# Designing a nanobody against a HEAT repeat protein

The target is a HEAT repeat protein from Actinomycetes, possibly just one domain of it. Its site is largely helical, mixing charged side chains with aromatic and aliphatic ones.

Target sequence: MALTLENAIIQLSDRASAKRRSAAKRLRKLADETAGPALLHSLQGEIGDRRTWETQYEMIMALGACGYRPAVGFLAELAKQPTDDTALHLALGDSIVRLRSPQEGFAAPLEWCLDRGDPSLVDGALRAVAALRAVLDAGTVDRVLDFLDPLDPYDGLRFWAAVAATEWPGERVHTFLESCVAGPRADVADAAATSLESRYQS

Starting nanobody: EVKLVESGGGLVQPGGSLRLSCAASGSLSFLFTVGWYRQTPGKQRDLVADINYFDSTHYGDSVKGRFTISRDNTKNTVYLQMNSLKPEDTAVYYCYGEDFDGEDYWGQGTQVTVSS

Predicted complex (target, then binder):
Amino acid sequence: MALTLENAIIQLSDRASAKRRSAAKRLRKLADETAGPALLHSLQGEIGDRRTWETQYEMIMALGACGYRPAVGFLAELAKQPTDDTALHLALGDSIVRLRSPQEGFAAPLEWCLDRGDPSLVDGALRAVAALRAVLDAGTVDRVLDFLDPLDPYDGLRFWAAVAATEWPGERVHTFLESCVAGPRADVADAAATSLESRYQS
Amino acid sequence: EVKLVESGGGLVQPGGSLRLSCAASGSLSFLFTVGWYRQTPGKQRDLVADINYFDSTHYGDSVKGRFTISRDNTKNTVYLQMNSLKPEDTAVYYCYGEDFDGEDYWGQGTQVTVSS
Repeated sequence: MALTLENAIIQLSDRASAKRRSAAKRLRKLADETAGPALLHSLQGEIGDRRTWETQYEMIMALGACGYRPAVGFLAELAKQPTDDTALHLALGDSIVRLRSPQEGFAAPLEWCLDRGDPSLVDGALRAVAALRAVLDAGTVDRVLDFLDPLDPYDGLRFWAAVAATEWPGERVHTFLESCVAGPRADVADAAATSLESRYQS
Repeated sequence: EVKLVESGGGLVQPGGSLRLSCAASGSLSFLFTVGWYRQTPGKQRDLVADINYFDSTHYGDSVKGRFTISRDNTKNTVYLQMNSLKPEDTAVYYCYGEDFDGEDYWGQGTQVTVSS
């Protein structure tokens, strides 16, 4: 049975982490901003327990999905902390882009993530860029590609850029996608081939 | 859109093993969680096993210790190794995926029959 908005908000306070996680997943799908204050409050309590990273992940993703911009300050502070937890930084990058882009555009939040130099944070940011089909200016595209170019082609960090690049301008993007098609990972190569095909059918 | 296609089902004797595969026609990397559910006639689909983007796994109680889920995003494939099979494991097995926005994707199902 799928929880209603009101019941999912109530369940965010359940003593069982699994139920709090399920509530956050439901609120993420509902994407209703009225859940924002409850999500932020619950996340602030959740972050103190390292055992509940999956619940924290879902709460961060739900904040991004529901568009509750007042959470940005807290998420940015979490993203600045040293991390052994790449899952949380992926969610933080994704949600920061989703929360900031409506008023600031995509360059500012994406550049903020790039300036941190954290691959997990950048990967999450690029996932949001791809999901929102963001068109980036040439300067921002160049910064993204500069970040990705030196990375091991066997890691998966090019995947979301390859997906998002359908919407990006310039010859450098075309070259990037061709190198991904020739690369060693089927997931990256398939995403890049799809983006190349879409770009050709203008 | 991700399309999921199962293979590896069939008839097997009790105590035997099977390996199910699920190939994604899109990229498996679009999915946060991938896994397997099973269904017997007249019943709900039950979780067998899933694995998330960070390789955290979860198993149904009746299969824990006997079944193993794994995935390889570089090959767009999810695997279910089923050992020590019992007649109660007889069901249609569905590959399942959930993307990062919470949308569900289902395969067509493959029959596994454990019978002497």

Residues are numbered sequentially along each chain, without an antibody numbering scheme. Every structure and binding outcome here is computed, and none is measured. Each mutant is built on and compared with the baseline, the best design so far.

## Phe32 to Gln

Problem: The binder's Phe32, in CDR1, packs against target Tyr57. What does glutamine do here?

Solution: Predicted binding is stronger, and this mutant becomes the baseline. Gln32 hydrogen-bonds to target Arg28 and Glu58. An amide both donates and accepts hydrogen bonds, which probably suits these oppositely charged neighbors.

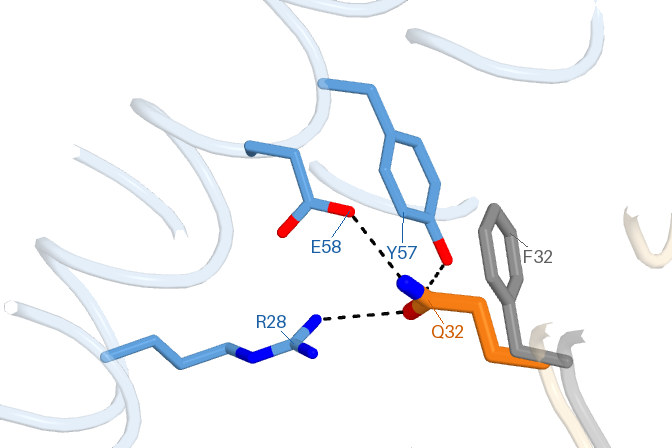
Phe32 (gray) to Gln (orange), with target Arg28, Tyr57 and Glu58 in blue. Throughout, dashed lines are the polar contacts of just the one model drawn; only those that persist from model to model count as bonds in the text.

## Phe100 to Tyr

Problem: In CDR3, Phe100 rests against target Arg127 and Trp160. How does an added hydroxyl fare?

Solution: The mutant underperforms in silico, so Phe stays. Tyr100 keeps that packing and has a backbone hydrogen bond to target Arg28. The contacts do not explain the decline.

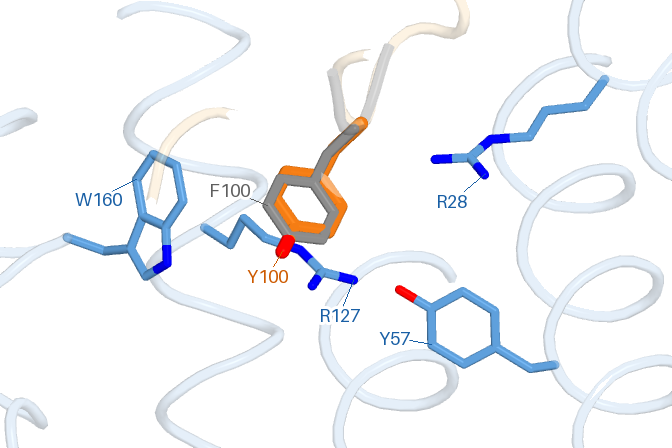
Phe100 to Tyr, with target Arg28, Tyr57, Arg127 and Trp160.

## His58 to Asp

Problem: His58 in CDR2 lies against target Arg21 and hydrogen-bonds to Glu54. What follows from a short acid?

Solution: Predicted binding is about unchanged, and His is retained. Asp58 only grazes target Lys25. Some hydrogen bonds disappear elsewhere, but binder Phe100 and Asp101 gain contacts with target Arg98 and Ala131, respectively, which may compensate.

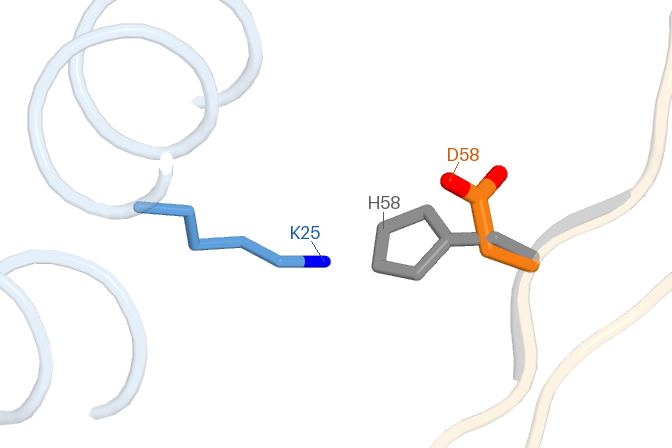
His58 to Asp near target Lys25, with the old binder laid onto the new pose.

## Phe54 to Trp and Phe100 to Leu

Problem: Phe54 in CDR2 nestles against target Trp53, Tyr57, Ala87 and Leu90, while Phe100 meets Arg127 and Trp160. What happens when the first grows and the second loses its ring?

Solution: The mutant is predicted to bind far worse and is dropped. No reliable pose emerges. Crowding at 54 or lost packing at 100 could be responsible, but the pair cannot be separated here.

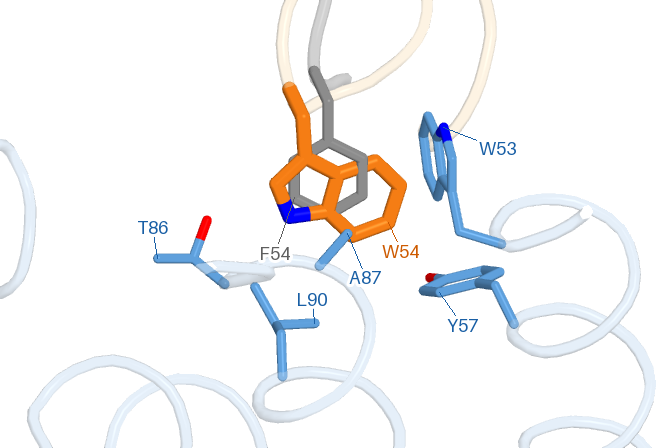
Phe54 to Trp, with target Trp53, Tyr57, Thr86, Ala87 and Leu90.

## Phe54 to Val

Problem: How does valine alone do in place of Phe54, against target Trp53, Tyr57, Ala87 and Leu90?

Solution: Predicted binding is much weaker, so Phe54 remains. The complex cannot be modelled with confidence. Valine is hydrophobic but probably too short to span this patch, suggesting that shape matters as well as chemistry.

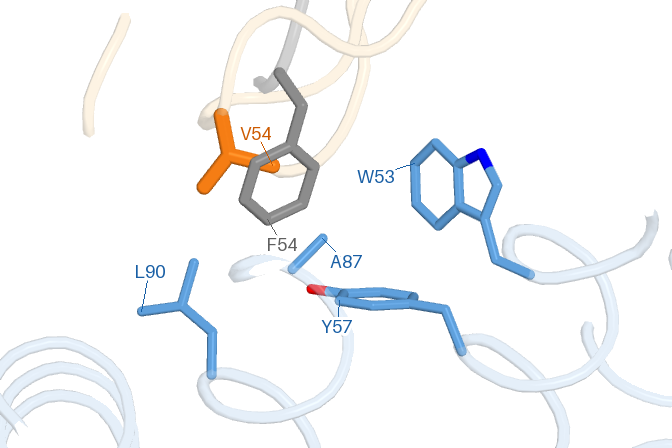
Phe54 to Val, with target Trp53, Tyr57, Ala87 and Leu90.

## Thr33 to Asp

Problem: Thr33 in CDR1 makes no consistent contact with the target. What does a negative charge do here?

Solution: This mutant outperforms the baseline in silico and replaces it. Asp33 forms a salt bridge with target Lys25, and binder Glu98 gains one with Lys29. The attraction apparently outweighs any repulsion from nearby target Glu58.

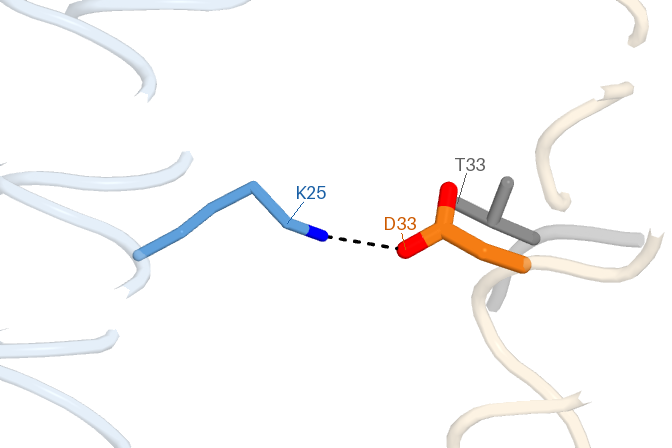
Thr33 to Asp, with target Lys25.

## Gln32 to Arg

Problem: Gln32 now hydrogen-bonds to target Arg28, Tyr57 and Glu58, and also packs against Tyr57. How does arginine compare?

Solution: It is predicted to bind far worse, and Gln32 is kept. There is no trustworthy pose to inspect. Although arginine could pair with Glu58, its length and positive charge may be unwelcome near target Lys25 and Arg28.

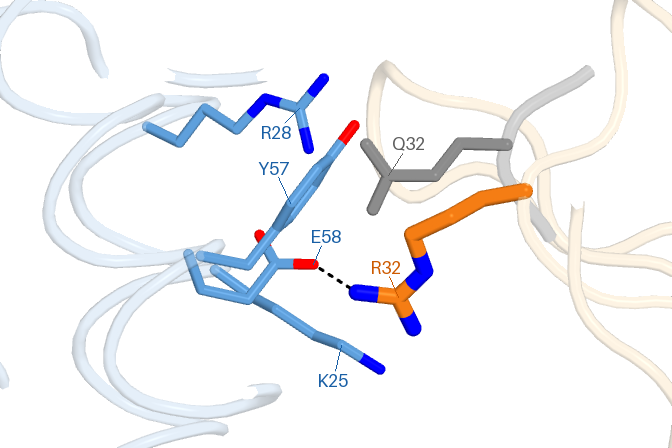
Gln32 to Arg, with target Lys25, Arg28, Tyr57 and Glu58.

## Asp33 to Ser

Problem: Asp33 pairs with target Lys25 but sits near the like-charged Glu58. What is the effect of neutral serine?

Solution: Predicted binding is weaker, so Asp33 stays. Like the original threonine, Ser33 finds no lasting partner. This supports the inference that the salt bridge is worth more than the repulsion costs.

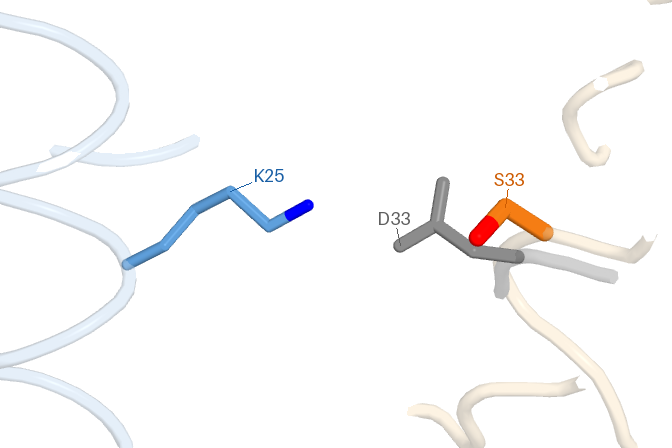
Asp33 to Ser, with target Lys25.

## Phe100 to Tyr alongside Asp33

Problem: Phe100 still packs against target Arg127 and Trp160. How does tyrosine fare now that the baseline carries Asp33?

Solution: The two are about level in silico, and the baseline holds. Tyr100 makes the same contacts as last time, while binder Gly102 gains a backbone hydrogen bond to target Lys29. The hydroxyl seems to add nothing in either background.

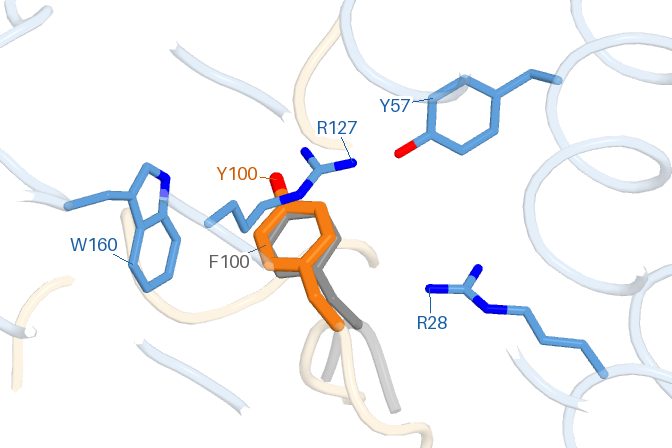
Phe100 to Tyr, with target Arg28, Tyr57, Arg127 and Trp160.

## Asp104 to Phe

Problem: Asp104 in CDR3 forms a salt bridge with target Lys29. What happens with an aromatic ring instead?

Solution: Predicted binding is much weaker, and the substitution is discarded. Phe104 scarcely reaches Lys29, and binder Gln32 loses its hold on target Tyr57. The ring probably offers nothing to replace the charge pairing.

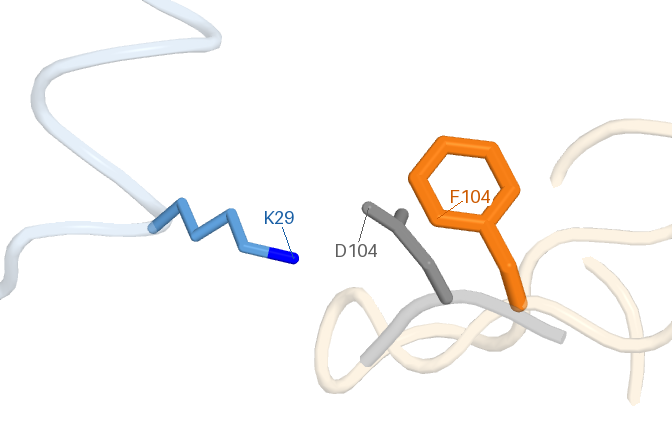
Asp104 to Phe, with target Lys29.

## Glu98 to Tyr

Problem: Glu98 in CDR3 makes salt bridges with target Lys25, Arg28 and Lys29. What does tyrosine do in its place?

Solution: The mutant is predicted to bind about equally well, and Glu98 remains. Tyr98 packs against Lys25 and Arg28, while binder Glu103 picks up a salt bridge to Lys29. These contacts may offset the lost charge.

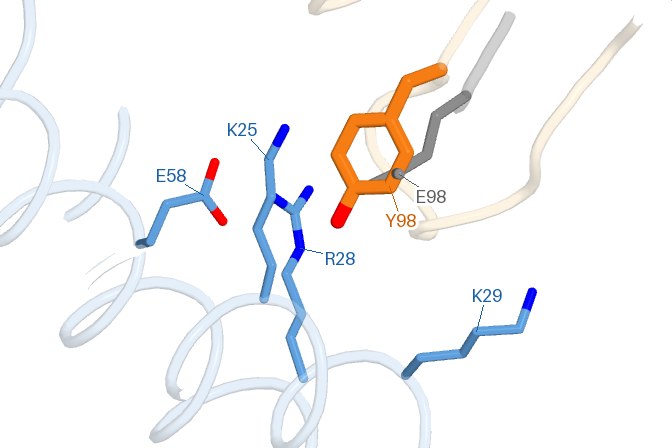
Glu98 to Tyr, with target Lys25, Arg28, Lys29 and Glu58.

## Phe100 to Trp

Problem: How does a larger ring compare with Phe100 against target Arg127 and Trp160?

Solution: Tryptophan underperforms in silico and is not adopted. It meets the same partners, with a backbone hydrogen bond to target Arg28, but binder Gln32 loses contact with target Tyr57. The extra bulk may disturb the neighboring fit.

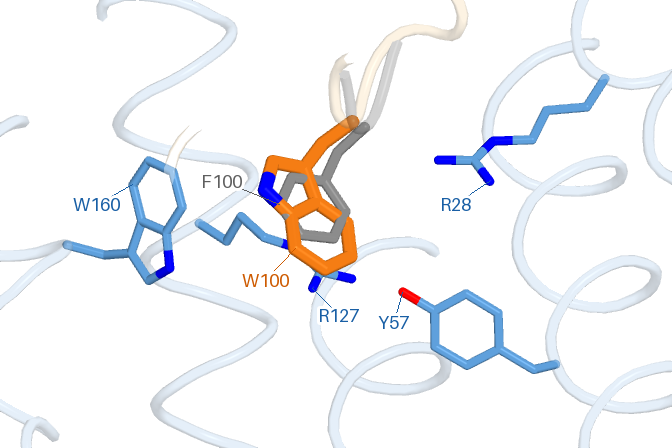
Phe100 to Trp, with target Arg28, Tyr57, Arg127 and Trp160.

## Gly102 to Trp

Problem: Gly102 in CDR3 only brushes target Arg28 and Lys29. What follows from installing tryptophan?

Solution: The mutant is predicted to bind better and becomes the baseline. Trp102 packs against target Arg28, Met61 and Ala65, probably covering surface that glycine leaves bare, and its backbone hydrogen-bonds to Lys29.

Elsewhere, binder Asp33 gains a salt bridge to target Arg28, Asp50 gains one to Lys25, and Tyr53 hydrogen-bonds to Trp160. Binder Gln32 gives up its bonds to Arg28 and Glu58.

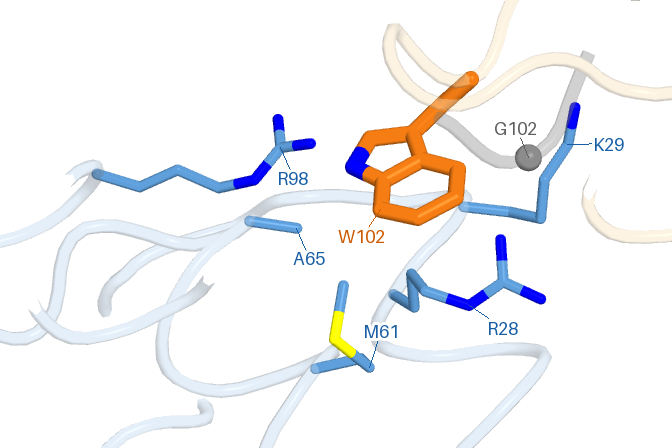
Gly102 to Trp, with target Arg28, Lys29, Met61, Ala65 and Arg98.

## Asp101 to Val and Glu103 to Thr

Problem: In CDR3, Asp101 lightly touches target Ala131 and Leu132, and Glu103 has no regular partner. What does replacing both acids do?

Solution: Predicted binding is stronger, and both substitutions enter the baseline. Val101 packs against Ala131, while Thr103 stays without a steady contact. A nonpolar side chain plausibly suits that surface, but neither substitution can be credited alone.

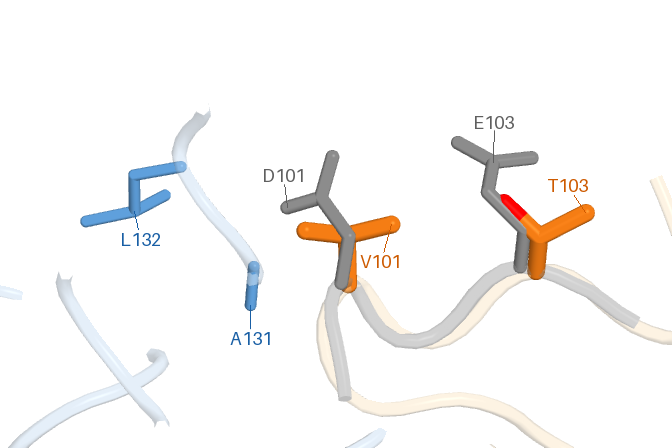
Asp101 to Val and Glu103 to Thr, with target Ala131 and Leu132.

## Trp102 to Tyr

Problem: Trp102 lies against target Arg28, Met61 and Ala65, with a backbone bond to Lys29. How does a smaller aromatic fare?

Solution: It is predicted to bind worse, so Trp102 stays. Tyr102 keeps Arg28 and Ala65 but loses Met61 and the backbone bond. Tryptophan's broader ring system probably covers this surface more fully.

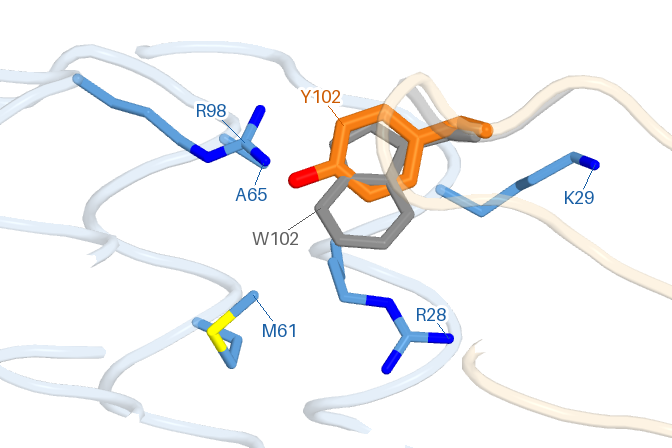
Trp102 to Tyr, with target Arg28, Lys29, Met61, Ala65 and Arg98.

## Asp33 to Thr and Trp102 to Leu

Problem: Asp33 pairs with target Lys25 and Arg28, while Trp102 packs against Arg28, Met61 and Ala65. What do these substitutions do together?

Solution: The mutant underperforms by a wide margin in silico and is set aside. The pose shifts, Thr33 has no stable contact, and binder Asp50 loses its salt bridge. Leu102 lies against target Lys25, Arg28 and Lys29, away from Met61 and Ala65. Lost charge pairing and lost packing may both contribute, in unknown shares.

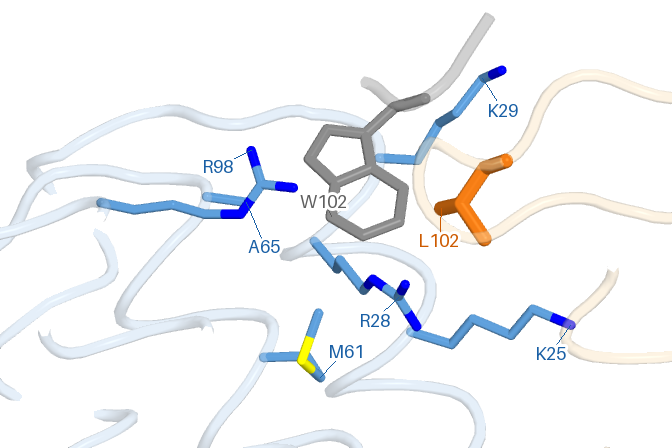
Trp102 to Leu, with target Lys25, Arg28, Lys29, Met61, Ala65 and Arg98.

## The resulting design

The best design carries Phe32 to Gln, Thr33 to Asp, Asp101 to Val, Gly102 to Trp and Glu103 to Thr. It is predicted to bind far better than the starting nanobody, with a confidently modelled interface.

Final nanobody: EVKLVESGGGLVQPGGSLRLSCAASGSLSFLQDVGWYRQTPGKQRDLVADINYFDSTHYGDSVKGRFTISRDNTKNTVYLQMNSLKPEDTAVYYCYGEDFVWTDYWGQGTQVTVSS

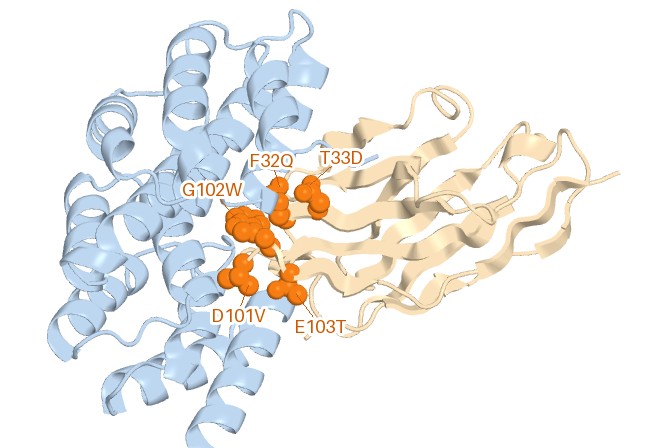
The final complex, with the target pale blue, the binder pale orange and side chains that differ from the start as orange spheres.

## What this target wants from a binder

The predictions favor acids facing target Lys25, Arg28 and Lys29, especially at binder positions 33 and 104. Binder Asp50 and Glu98 join this network, although 98 also tolerates tyrosine. Position 32 does best with neutral, polar glutamine beside target Tyr57.

They also favor well-fitted aromatics: Phe54 against target Trp53, Tyr57 and Ala87, Phe100 against Arg127 and Trp160, and Trp102 against Arg28, Met61 and Ala65. Binder Phe30 packs against target Phe159, Trp160 and Val163, but is untested by substitution. Val101, beside target Ala131, and Thr103 are favored as a pair.

The predictions argue against arginine at 32, serine or threonine at 33, phenylalanine at 104, valine at 54 and smaller side chains at 102. Added bulk pays off at 102, but at 100 tryptophan does worse and tyrosine at best breaks even.